Biochemist: The target is an NlpE-like protein from Sphingomonadales: MRRAAILLGALAAASCGGAGGPAPRPLATNVSAARPLAELPQQDLQQGQCGMALWQRTEPARRIAFVLDEPATIRIVDDGKVIVLARTASEGDPVVRHAPVQRFAGAGHSVTIDVRMEQREGLTAGAIIPEGTLTSQSARGSVVLPVFGLIGCR

The starting minibinder is: MRRYEVEVDGDVVTVRVDDREYRFEVSDNSPEARIEGDLVIEILRFAERGIVNVLIYDLDGEELAAFKR

Here is the predicted structure of the unmutated complex.
Amino acid sequence: MRRAAILLGALAAASCGGAGGPAPRPLATNVSAARPLAELPQQDLQQGQCGMALWQRTEPARRIAFVLDEPATIRIVDDGKVIVLARTASEGDPVVRHAPVQRFAGAGHSVTIDVRMEQREGLTAGAIIPEGTLTSQSARGSVVLPVFGLIGCR
Amino acid sequence: MRRYEVEVDGDVVTVRVDDREYRFEVSDNSPEARIEGDLVIEILRFAERGIVNVLIYDLDGEELAAFKR
């Protein structure tokens, strides 16, 4: 309390330029643009699963998705919570039990992954994903994110 | 040509590239990755196999080094 003037600093809010026709600018300038997916916590594989982990190609890279072959699902973060979407379609020849194109839906979301997978001689029971995209659509908007990743089969 | 070294000590994987060192805390059954400049470092570990795979490739996917420990 020795700085009761701190509370009077709320009076500095009186200098707010609140004069103004507030709302004349519609939401167009305050568009809640679709946000990038938030970081997904580390996800463990269970015995007999093949998991695909995807990172957004940023600096630093951010893990954003985890895809399981069984149950056929993707995990992403929505509004601070991990959500699980069921696979609804897949296209292309599988590599380590994952198709290069997979579609998921649920909880008001749809997600499409489209990835290039390459098996490497030095990689036991897995593949690398040197490039690809993740497309996420929801009521909050749509994003297309460049990704890279790794598939491991436990 | 860069020199690559990998050491595994429990849950810690240390990747050395010339004079730089990158340390990863790796779960037994989770894929891990990091971009470090022009390097992509990927680590795959499974407890029941006793193997750690470390792959290092460039941003275009060209393999630079691979290790099995």

Structural biologist: All structures and effects on binding here come from computation, so they are presumably sensible estimates, but none is a measurement.

Biochemist: Binder G61 sits in a loop, its backbone hydrogen-bonded to target R120. Is G61->K harmful or helpful to the complex?

Structural biologist: Very harmful, by prediction. The mutant has no reliable placement on the target, so its contacts are unknown. The loop may need a backbone shape that glycine adopts easily. The starting design remains the parent, the one each new mutant is built on and compared with.

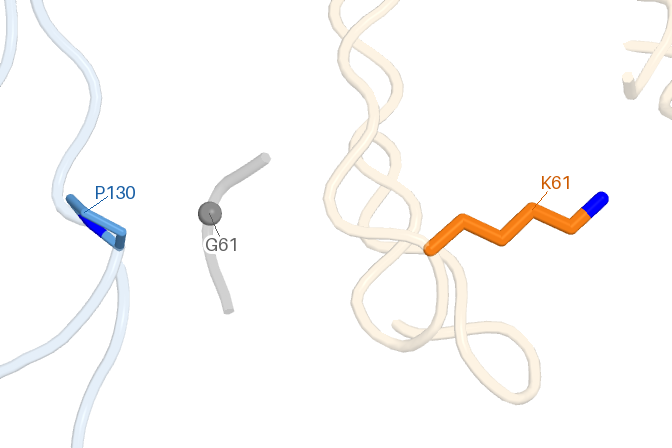
G61->K near target P130, overlaid on the parent's pose, with the old residue gray, the new one orange and the target blue. The close-ups each come from a single predicted structure, whose polar contacts are dashed; the discussion ignores those that don't recur across predictions.

Biochemist: Binder E32, in strand 4, hydrogen-bonds to target Q42 and forms a salt bridge with target R63. Would you tag E32->P as better, worse or a tie?

Structural biologist: Worse, by a wide predicted margin, and the docking becomes uncertain. Proline removes both the negative charge and a backbone NH, so it probably costs the salt bridge and distorts the strand.

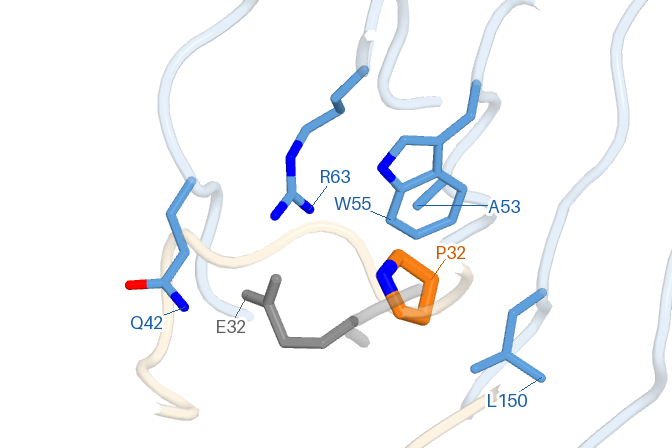
E32->P overlaid on the parent's pose, with target Q42, W55 and R63.

Biochemist: Binder A33 rests against target W55 and F148, and binder E42, in strand 5, against target L150. Which way does binding move with A33->Q + E42->Q?

Structural biologist: Sharply downward in the prediction, with no dependable binding mode. Glutamine may be too long and polar for alanine's aromatic surroundings, but the two replacements cannot be separated here.

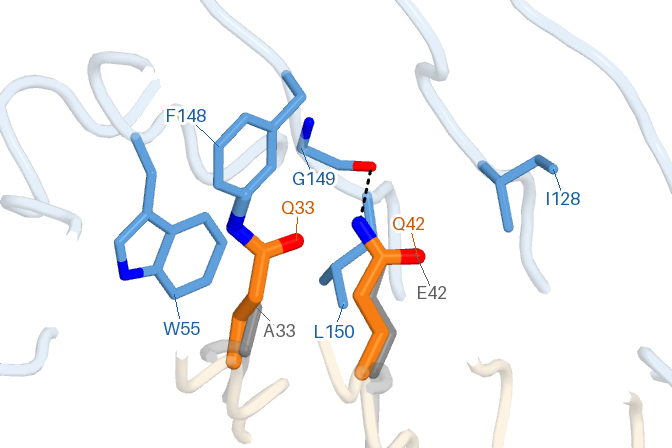
A33->Q + E42->Q with target W55, F148 and L150.

Biochemist: Binder F46, in strand 5, lies against target L45, G152, C153 and R154. Does F46->M bind worse than the parent?

Structural biologist: No, it is predicted to bind better, and it becomes the parent. Methionine only grazes target T124, A125 and C153, and binder L44 loses contact with target L150. A flexible side chain may be easier to accommodate, but these contacts do not explain the gain.

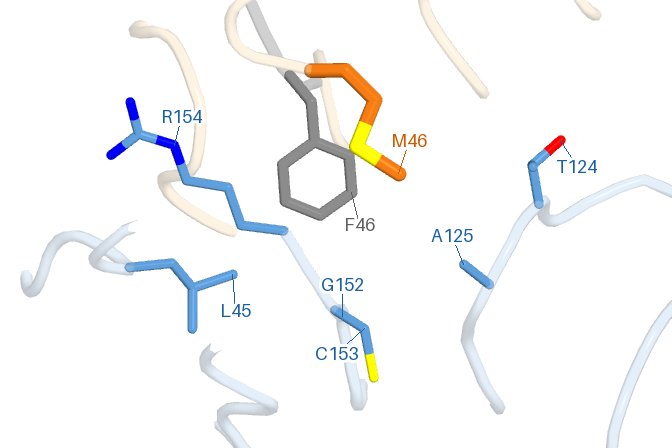
F46->M with target L45, T124, A125, G152, C153 and R154.

Biochemist: Binder N29, in strand 4, makes a backbone-to-backbone hydrogen bond with target L45 and leans on target R154. What would you expect N29->G to do to binding strength?

Structural biologist: Probably weaken it greatly. The modelled glycine just brushes target L45. Losing the side chain's support while making the backbone more flexible may loosen this part of the strand.

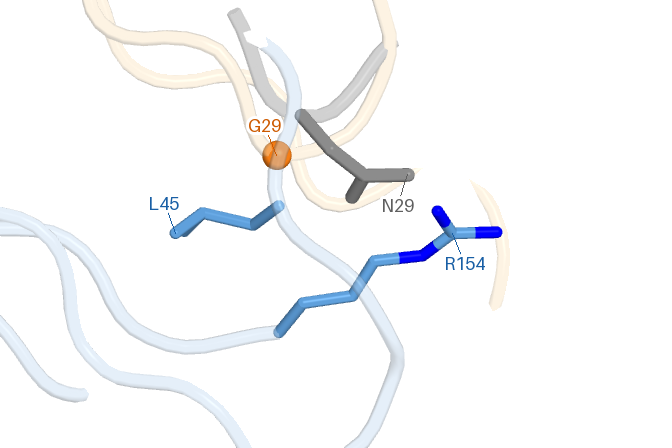
N29->G with target L45 and R154.

Biochemist: Back to binder A33, against target W55 and F148. Does A33->L help or harm?

Structural biologist: It is predicted to do severe harm, leaving no trustworthy docking. Leucine is chemically suited to aromatic neighbours, so its size is the likelier problem.

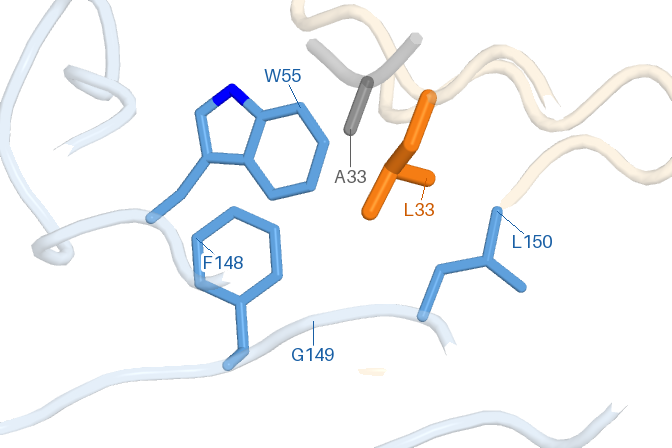
A33->L with target W55, F148, G149 and L150.

Biochemist: Binder E36, in strand 4, makes only glancing contact with target E59. Is E36->K better, worse or a tie?

Structural biologist: Much worse, as computed, and the binder's position is unresolved. A lysine near a target glutamate looks attractive on charge alone, and the faint original contact offers no explanation for the loss.

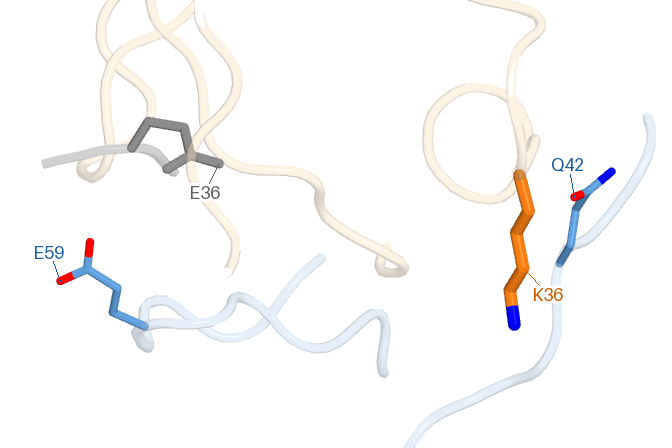
E36->K overlaid on the parent's pose, with target Q42 and E59.

Biochemist: G61->A puts just a methyl group where the binder's backbone bonds to target R120. In which direction does binding go?

Structural biologist: Predicted binding falls steeply. The alanine holds no consistent contact and the binder shifts. Some new packing appears, but the losses include binder E63's salt bridge to target R120 and binder N53's hydrogen bond to target G122. Since both small and large side chains fare badly, this loop probably depends on glycine's backbone freedom.

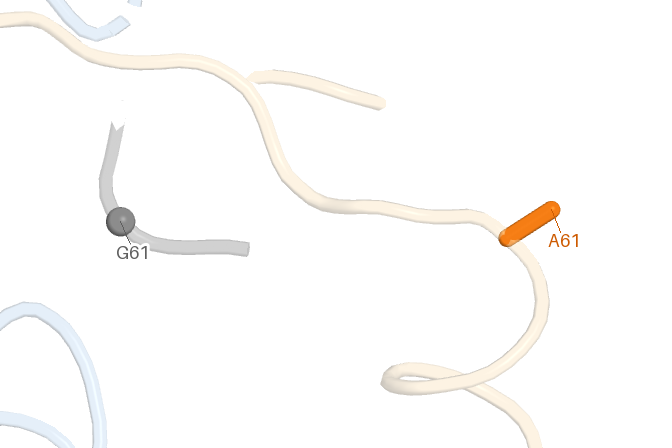
G61->A with the parent overlaid on the mutant's pose and no target residue near enough to draw.

Biochemist: Binder E32 pairs with target R63, while binder I35 sits against target R57 and F148. Is E32->I + I35->F a worse binder than the parent?

Structural biologist: Yes, far worse in the prediction, with no settled arrangement. Isoleucine cannot keep the salt bridge, and phenylalanine may crowd its neighbours. Either could be responsible.

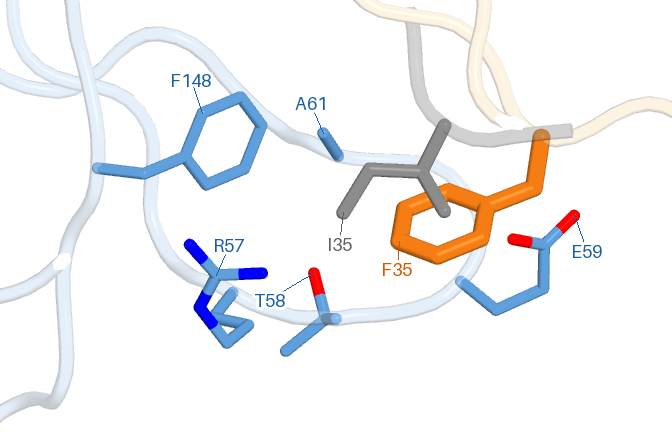
I35->F with target R57, E59 and F148.

Biochemist: Binder G37 is a loop residue whose backbone hydrogen-bonds to target E59. What should G37->K do to binding, if anything?

Structural biologist: Probably weaken it a great deal. No reliable complex emerges. Glycine may permit a turn that matters more than any attraction between lysine and target E59.

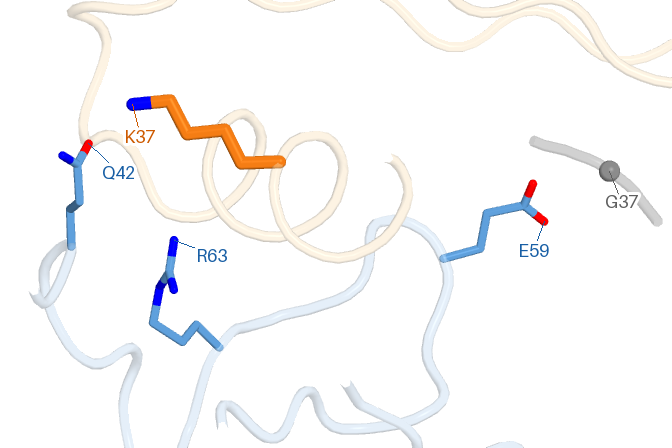
G37->K overlaid on the parent's pose, with target Q42, E59 and R63.

Biochemist: Binder E36 skims target E59, and binder E42 contacts target L150. Is E36->L + E42->N helpful or harmful?

Structural biologist: Strongly harmful, as modelled, and the placement is too uncertain to read contacts from. Asparagine favors strands poorly and offers target L150 little nonpolar surface, but losing binder E36 could matter as much.

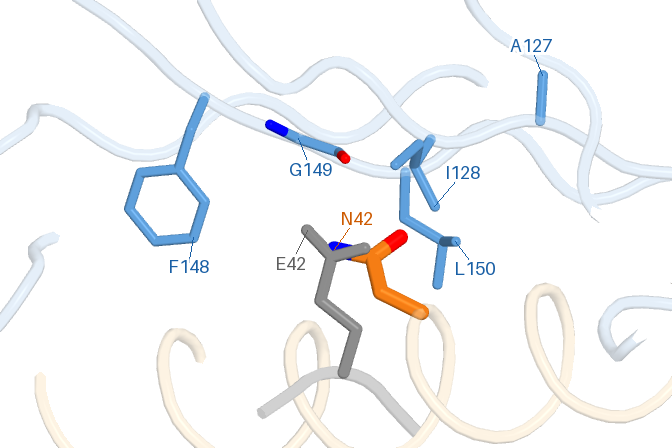
E42->N overlaid on the parent's pose, with target I128, F148 and L150.

Biochemist: Binder L44, in strand 5, meets target L123 and G152, and binder Y57, in strand 6, meets target I128 and P130. How would you label L44->E + Y57->F: better, worse or tied?

Structural biologist: Worse, with a large predicted drop and no clear docking. I suspect the charge placed on a hydrophobic patch, though the missing tyrosine hydroxyl may contribute.

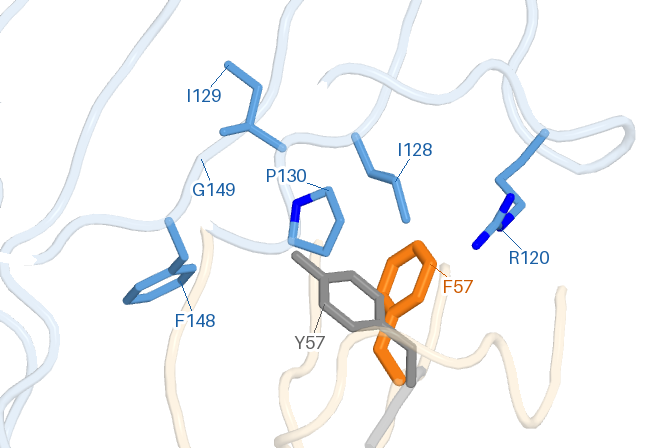
Y57->F overlaid on the parent's pose, with target R120, I128 and P130.

Biochemist: Binder N29 bonds to the backbone of target L45 and touches target R154, while binder I43 hardly reaches target L150. Where does N29->H + I43->L take binding?

Structural biologist: Far downward, by prediction, and the mutant cannot be placed reliably. The histidine ring may fit poorly, or leucine may support strand 5 less well than isoleucine does.

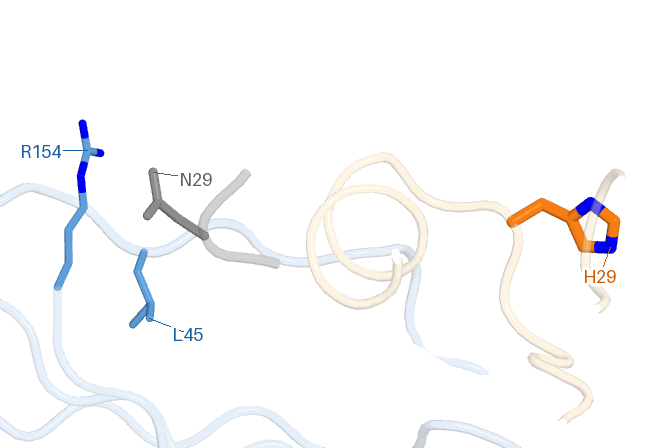
N29->H overlaid on the parent's pose, with target L45 and R154.

Biochemist: N29->G + E42->T changes that same asparagine, along with the binder glutamate beside target L150. Does it bind worse than the parent?

Structural biologist: No, predicted binding improves, and both replacements enter the parent. The glycine lightly touches target L45, G152, C153 and R154. Threonine keeps the contact with target L150, and binder L44 regains its own. N29->G alone is very unfavorable in the same parent, so threonine makes the difference here, perhaps because its branched, uncharged side chain suits both a strand and a leucine neighbour. Whether the glycine adds anything is unknown.

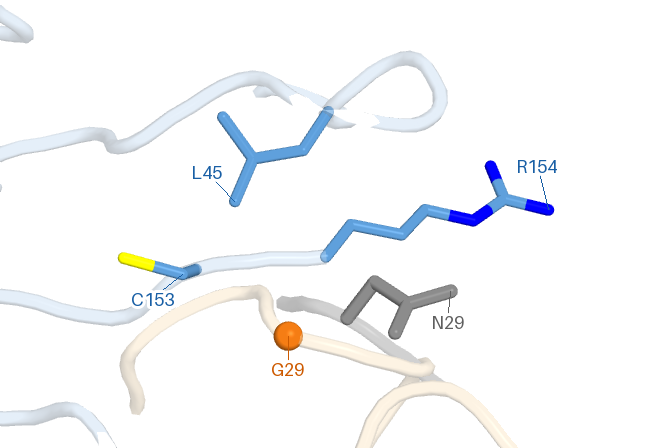
N29->G with target L45, C153 and R154.

Biochemist: In this parent, binder A33 still faces target W55 and F148. What do you expect from A33->L now?

Structural biologist: Probably much weaker binding again. Leucine reaches target W55, F148 and G149, but binder P31 loses its backbone hydrogen bond to target R63, and binder L44 comes off target L150. The extra bulk seems to prop the surfaces apart.

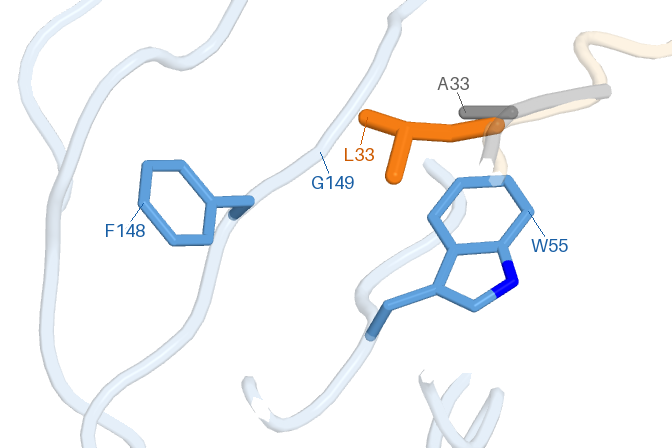
A33->L with target W55, F148 and G149.

Biochemist: Binder P31, in strand 4, nestles against target A53 and L150, its backbone bonded to target R63. Does P31->L harm or help the complex?

Structural biologist: It is predicted to help, and it is carried forward. Leucine keeps the backbone bond and contacts target L45, L150 and I151. Binder E25 and S27 gain hydrogen bonds to target Q42, although binder S30 loses one to target Q43. This hydrophobic patch apparently has room for a longer side chain, and removing proline may also relax the strand.

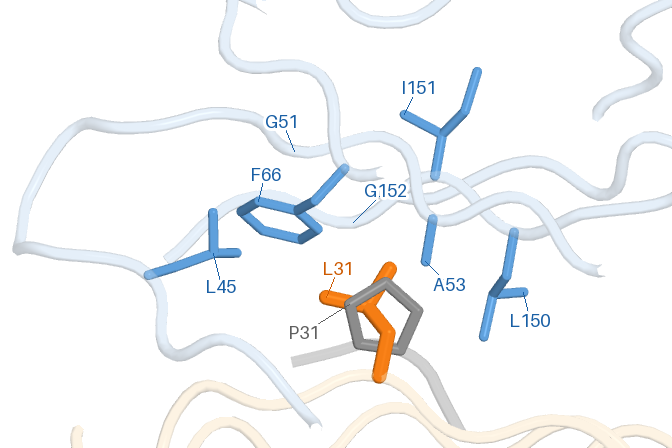
P31->L with target L45, A53, L150 and I151.

Biochemist: Binder M46 now lies along target G152, C153 and R154. Is the reversal M46->F better, worse or a tie?

Structural biologist: A predicted tie, so the parent keeps methionine. Phenylalanine touches the same residues plus target L45, and binder D28 gains a salt bridge to target R154. Meanwhile binder L31 leaves target L45, and binder L44 leaves target L150 and G152. Gains and losses may cancel, and methionine's earlier advantage seems to depend on its surroundings.

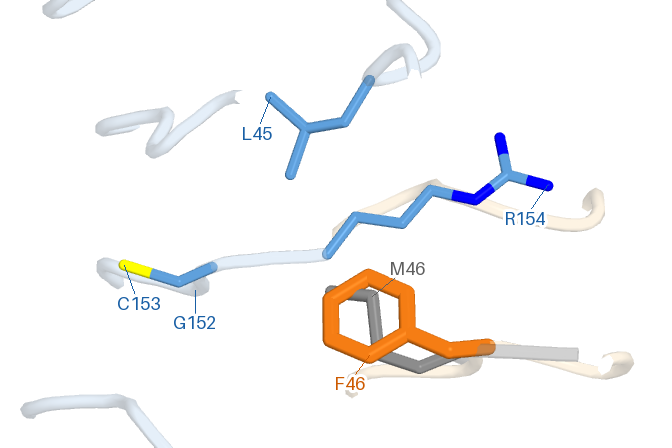
M46->F with target L45, G152, C153 and R154.

Biochemist: Which design comes out best overall?

Structural biologist: The one with N29->G + P31->L + E42->T + F46->M, which has a confidently modelled interface and is predicted to bind far better than the start: MRRYEVEVDGDVVTVRVDDREYRFEVSDGSLEARIEGDLVITILRMAERGIVNVLIYDLDGEELAAFKR

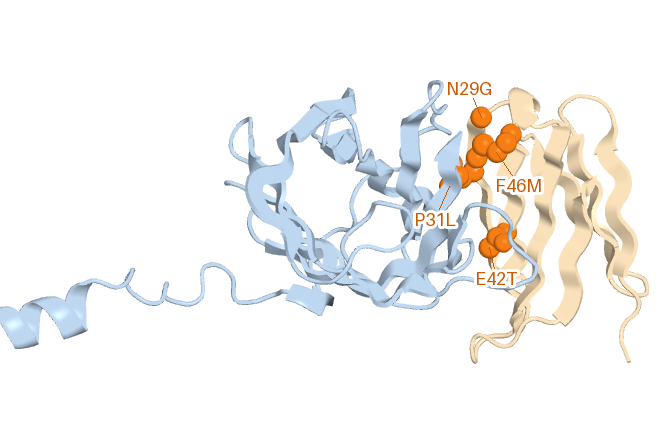
The whole final complex, with the target pale blue, the binder pale orange and side chains that differ from the start as orange spheres.

Biochemist: So what does this target want from a binder?

Structural biologist: The predictions favor strands that present a largely nonpolar face. Binder L31, T42 and L44 gather around target L150, binder I35 and V40 cover target F148, binder L44 and L55 meet target L123, and binder Y57 lies on target I128 and P130. On the binder, leucine suits position 31, small alanine suits 33, and threonine suits 42. Position 46 takes methionine or phenylalanine in the final setting, while glycine at 29 is favored only alongside T42.

Polar contacts surround that face. Binder G29 pairs with the backbone of target L45, binder S27 and S30 bond to target Q42 and D44, binder E32 bridges to target R63, and binder N53 bonds to the backbone of target G122 and T124.

The predictions argue against bulk at binder position 33, proline at 32, lysine at 36 or 37, and replacing the loop glycine at 61. Less certainly, since it comes from a double replacement, they also favor keeping charge away from binder position 44.